# Substitutions in a minibinder against a Streptomyces DUF6299 protein

The starting design is a 63-residue minibinder whose strands lie against a strand face and a neighbouring loop of the DUF6299 domain-containing protein from Streptomyces laurentii.

Target: MRVRFALAAGVLATATAATALTGATATAAPARSANVVSVDRQGKAAKSGEVSVSGSYRCARGGSGPVFLGSTLVQQDRSVGIGGTRVVCDGRTHRWTHRSLVKQNSFKAGTVRVEAVLVRLAPDGPLGLPLPVFLTRGGRSVSLR

Starting binder: MKRYILKENGKVILDAPLEEDDPDATTKIYKDEDGDNILEQKKGDKVVKRKTEDEFEFIEENV

In silico complex, binder last:
Amino acid sequence: MRVRFALAAGVLATATAATALTGATATAAPARSANVVSVDRQGKAAKSGEVSVSGSYRCARGGSGPVFLGSTLVQQDRSVGIGGTRVVCDGRTHRWTHRSLVKQNSFKAGTVRVEAVLVRLAPDGPLGLPLPVFLTRGGRSVSLR
Amino acid sequence: MKRYILKENGKVILDAPLEEDDPDATTKIYKDEDGDNILEQKKGDKVVKRKTEDEFEFIEENV
Repeated sequence: MRVRFALAAGVLATATAATALTGATATAAPARSANVVSVDRQGKAAKSGEVSVSGSYRCARGGSGPVFLGSTLVQQDRSVGIGGTRVVCDGRTHRWTHRSLVKQNSFKAGTVRVEAVLVRLAPDGPLGLPLPVFLTRGGRSVSLR
Repeated sequence: MKRYILKENGKVILDAPLEEDDPDATTKIYKDEDGDNILEQKKGDKVVKRKTEDEFEFIEENV
């Protein structure tokens, strides 16, 4: 899979005396504000065919355009989108839940894979119209009971 | 109602409602008959169509 990168072509600056005694290792704590999305270990599958999955997400404040969380149910060679909802990007962790009526006999109860994405619809198109930009992805095996 | 549909390798990974339905604007990313990925955006009479390196499809779809 190819991911769009925003590459900035920087003008070369002559950095001369980078001999600063920085103790940079002491101040270079890893950034903890990265975008993340996760899926809970357990979900629900009703006899009606309704599937319910949930998890958490965090996305940084900033950027232009709304951010959506999409989720997909995968089992064997089948996949179906479960949901797509707008989310809040404020740097804090939030919960998400998606429910969808999945056709009976399309998926078996038990273990499935659930994949989730955070996508910004940024106004980066040639006419200033929205384009999808992936922020992050997650996924795991989920027990449907 | 229109929805944003994002597909990757034939798999729907986002299916979300269009919060703002501008009838004069559309965006599509699709694979043409030569296998190239094409970005097409229209706004009123303006149209831009060009190759893209994106490996996904993005469409608006009526439900």

Binder Y4, L6, I13, L14, F56 and F58 cover a hydrophobic patch that includes target F68, V119, L121, P132 and F134. Binder Q41 and its neighbours hold the target's G125–P130 loop, while salt bridges lie around the edges.

All structures here are predicted, and every verdict on binding is computed from them, not measured. Each candidate is compared with the incumbent, the best design so far.

## E55I

The predicted effect of E55I is neutral. This binder loop glutamate rests against target R2, whereas isoleucine finds no lasting partner. Salt bridges from binder E53 and D54 to target R2 and R4 also vanish, suggesting that this acidic stretch contributes little.

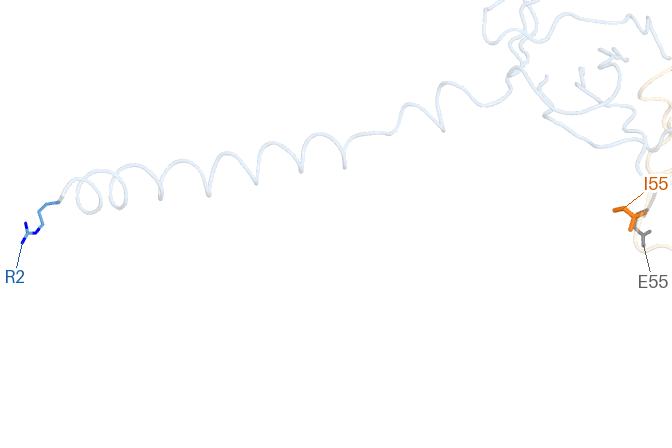
E55I beside target R2, with the old side chain gray, the new one orange and target residues blue. Throughout, dashed lines are the polar contacts of just the one model drawn; the description keeps to bonds found in a majority of the models.

## V12L

V12L makes no appreciable predicted difference. In the binder's second strand, valine hydrogen-bonds through the backbone to target T72, while leucine does so to S79. One bond may simply compensate for the other.

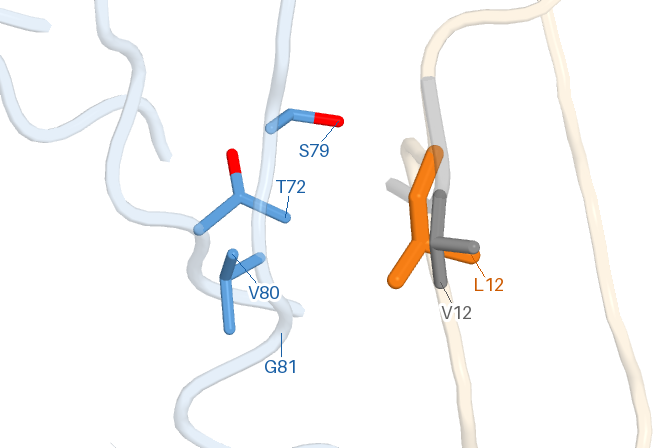
V12L with target T72, S79, V80 and G81.

## R50H

For R50H, the predicted effect is neutral. Arginine in the fifth strand lies against target P126, which the shorter histidine only grazes. Binder L39, Q41 and V48 also cover that proline, perhaps making this contact dispensable.

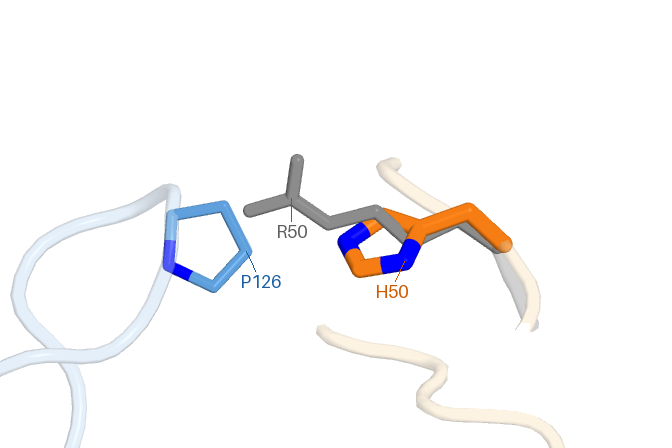
R50H near target P126.

## A25G

A25G has a negative predicted effect. The third-strand alanine presses its methyl group against target L129, and glycine nearly loses touch. Binder E19 also loses its salt bridge to target R86. Reduced hydrophobic contact or a looser strand could explain the decline.

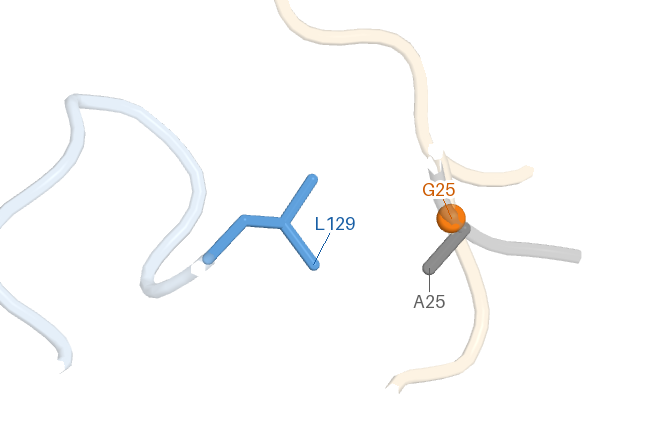
A25G facing target L129.

## E8F

With E8F, the predicted effect is strongly negative. The first-strand glutamate forms a salt bridge with target R137, which uncharged phenylalanine scarcely contacts. The pose shifts, and binder L6 leaves target V119 and P132. The charge pair probably helps position the binder, although the added bulk may also matter.

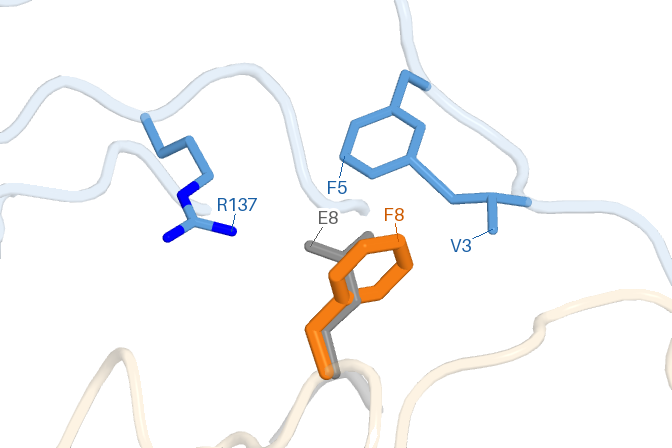
E8F with target V3, F5 and R137, the old binder overlaid on the new pose.

## K46R

K46R is predicted to be neutral. Both residues lie against target L127 from the fifth strand, and their similar hydrocarbon stems plausibly serve the leucine equally well.

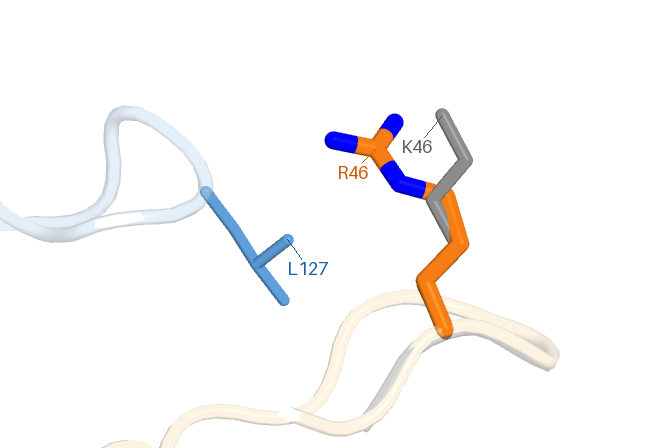
K46R against target L127.

## A25M

The predicted effect of A25M is negligible. Methionine keeps the contact with target L129 that alanine makes. Together with the glycine result, this suggests that the site wants a nonpolar side chain but gains nothing from extra length.

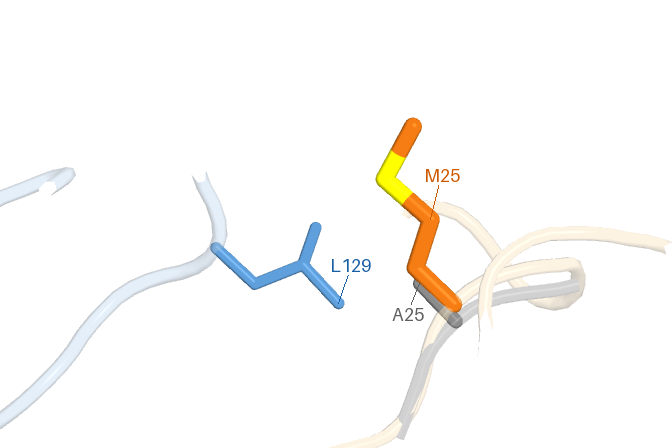
A25M against target L129.

## T27F

T27F has a strongly negative predicted effect. The third-strand threonine sits just within reach of target L129, P130 and L131. With phenylalanine, no reliable binding arrangement emerges, so its contacts cannot be read. The ring may be too large for the space beside the loop.

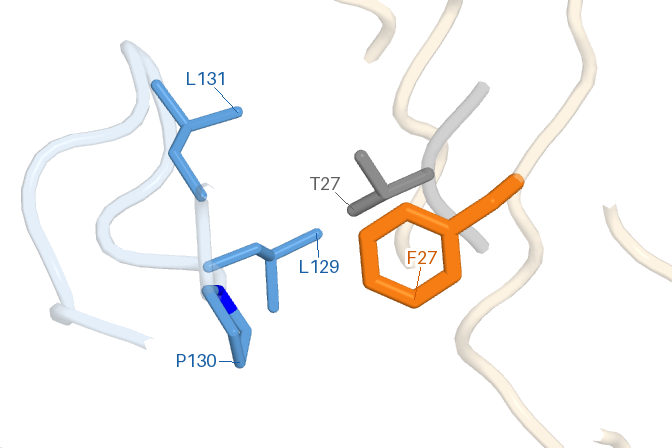
T27F overlaid on the earlier design's pose, with target L129, P130 and L131.

## E55F

E55F proves neutral in prediction. Like isoleucine, phenylalanine gives up the contact with target R2 and settles on no replacement, again suggesting that this loop position matters little. The starting design remains the incumbent.

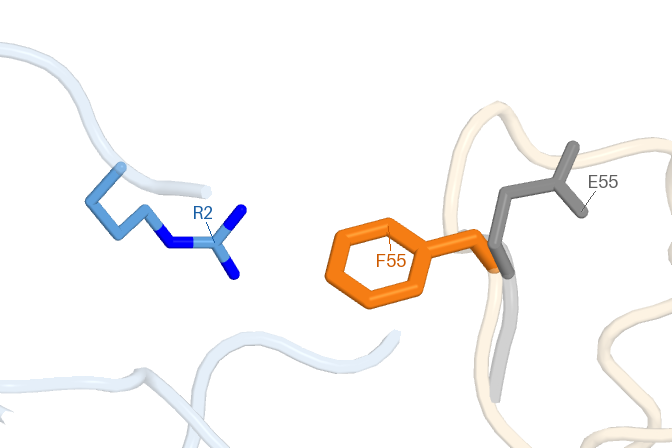
E55F near target R2.

## L18G

For L18G, the predicted effect is positive. Neither residue at this second-strand position keeps contact with the target, so the benefit appears indirect. Binder D15 gains a backbone-to-backbone hydrogen bond with target G84, binder Y4 reaches target F68, and binder V12 meets target G81. The salt bridges of binder E53 and D54 are lost.

Glycine permits backbone angles that leucine disfavors, which may let the strand settle against the target. This candidate becomes the incumbent, and L18G carries forward.

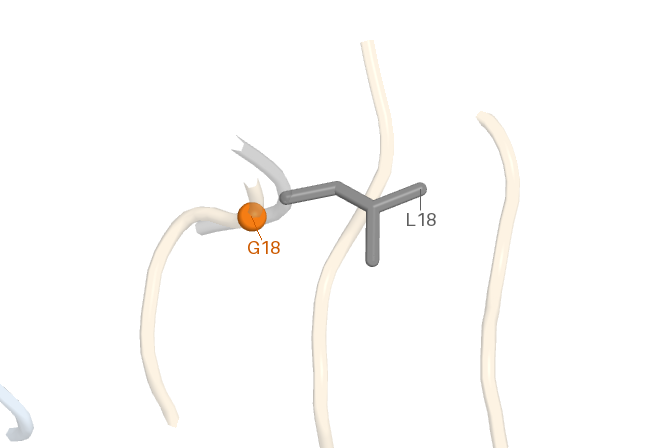
L18G, with no target residue close enough to be drawn.

## L14F

The predicted effect of L14F is negative. The second-strand leucine contacts target F68, while phenylalanine also reaches G70, V117 and V119. However, binder Y4 loses target F68, binder K11 loses target T72, and the backbone bond of binder V12 moves from T72 to S79. The ring seems to win its broader reach at its neighbours' expense.

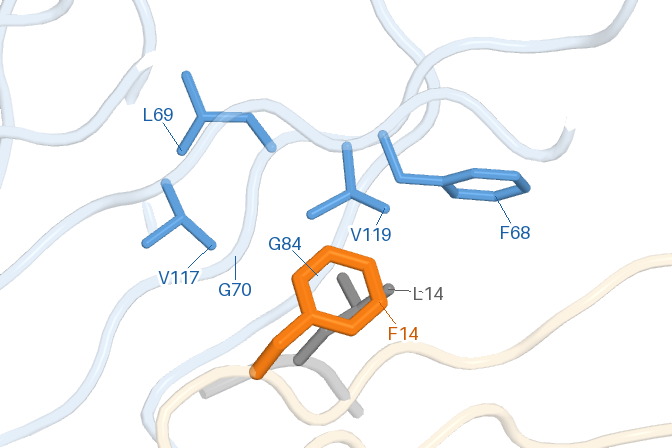
L14F among target F68, L69, G70, G84, V117 and V119.

## I13L

I13L leaves predicted binding essentially level. In the second strand, leucine retains isoleucine's contact with target F134 and adds V117. Either isomer apparently suits this hydrophobic surface.

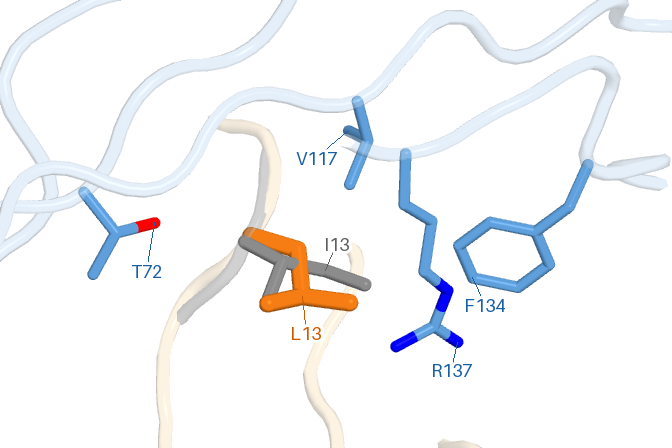
I13L with target T72, V117, F134 and R137.

## P17L

P17L brings a positive predicted effect. The second-strand proline brushes target F68 and G84, and leucine brushes only F68, so contacts do not explain the gain. Replacing proline restores a backbone NH and removes a ring constraint, which might ease the strand's geometry. The new incumbent carries P17L+L18G.

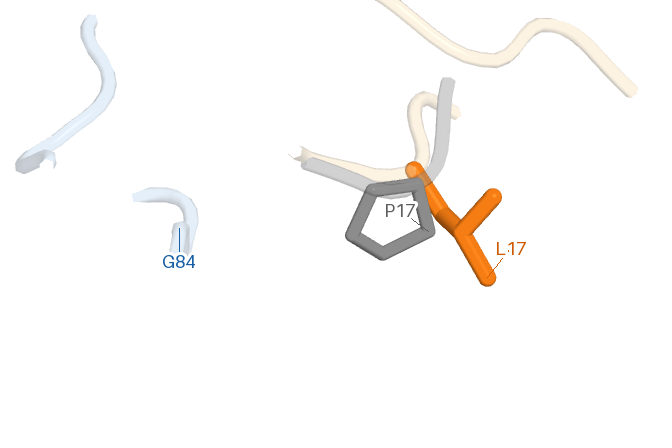
P17L near target G84.

## A16G

With A16G, the predicted effect is neutral. The second-strand alanine touches target F68 and G84, while glycine keeps only a faint contact with G84. Binder L14 picks up target G70, possibly offsetting the missing methyl group.

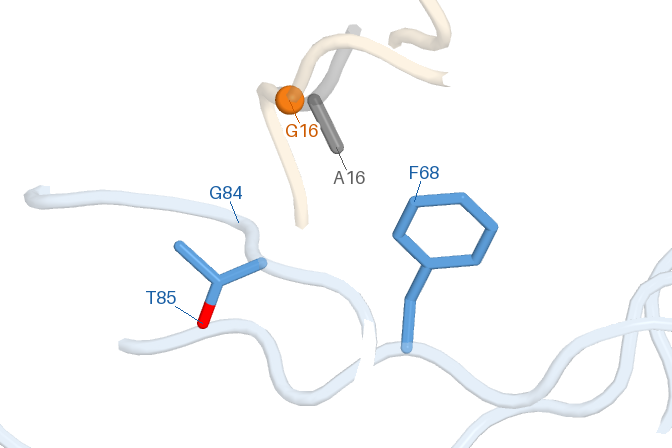
A16G with target F68, G84 and T85.

## K42A

K42A has no clear predicted effect. At this fourth-strand position, lysine and alanine both merely skim target L127 and L129, so shortening the side chain appears to sacrifice little.

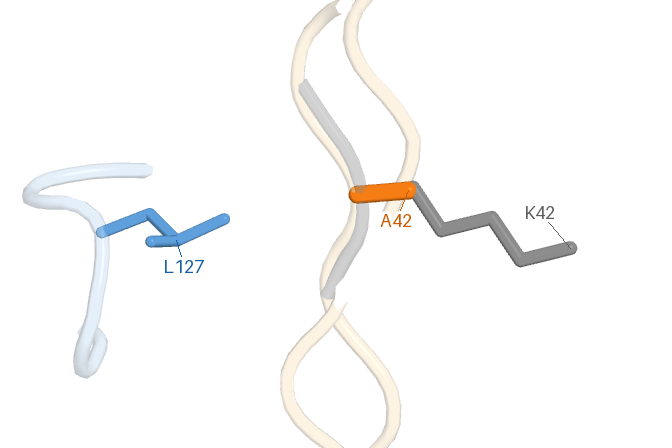
K42A near target L127.

## A16Y

For A16Y, the predicted effect is negative. Tyrosine keeps alanine's contacts with target F68 and G84 and adds T85. Elsewhere, binder Q41 loses contact with target G125 and L127, including its hydrogen bond to the L127 backbone. Since glycine is tolerated here, bulk is the likely problem, perhaps nudging the binder away from the loop.

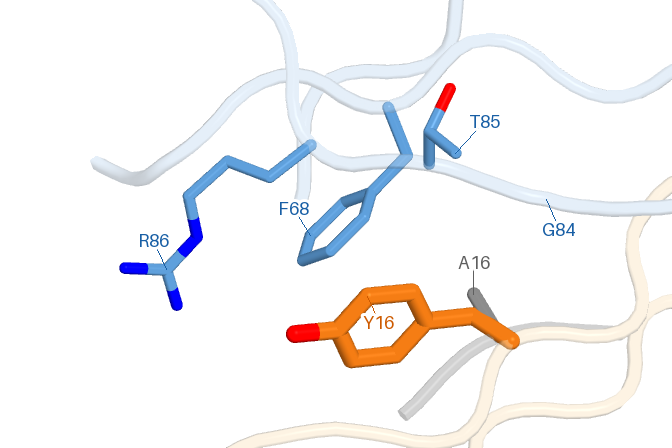
A16Y with target F68, G84, T85 and R86.

## The resulting design

The best design carries P17L+L18G. Its predicted binding is far better than that of the start, and its interface is modelled with confidence.

Final binder: MKRYILKENGKVILDALGEEDDPDATTKIYKDEDGDNILEQKKGDKVVKRKTEDEFEFIEENV

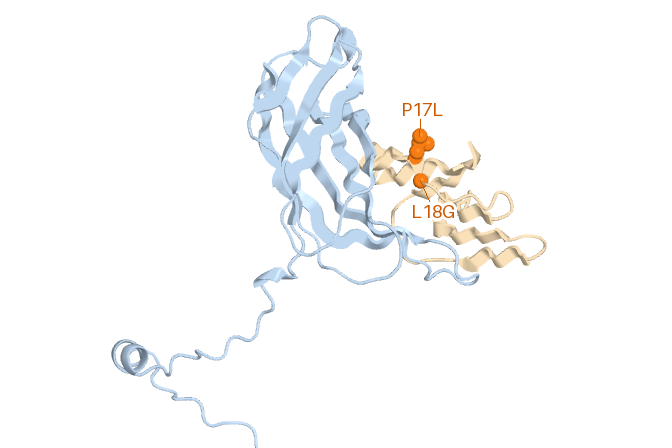
The final complex, with the target pale blue, the binder pale orange and the substituted side chains as orange spheres.

## What this target wants

The predictions favor hydrophobic side chains at binder positions 4, 6, 13, 14, 56 and 58, covering target F68, V119, L121, P132 and F134. At the target loop, binder Q41 hydrogen-bonds to the backbone of L127, L129 and P130, flanked by nonpolar A25, L39 and V48. Of these binder positions, only 13, 14 and 25 are tested, so the others' roles are inferred from structure.

Glutamate is favored at binder position 8, opposite target R137, whereas the charge at 55 appears dispensable. The binder's second strand forms backbone bonds to target T72 and G84 and fares best with leucine at 17 and glycine at 18, though neither makes substantial contact.

The predictions argue against glycine at binder position 25 and against the aromatic rings tried at 8, 14, 16 and 27. They favor a close-fitting second strand and an undisturbed hold on the loop over larger side chains that simply reach more of the target.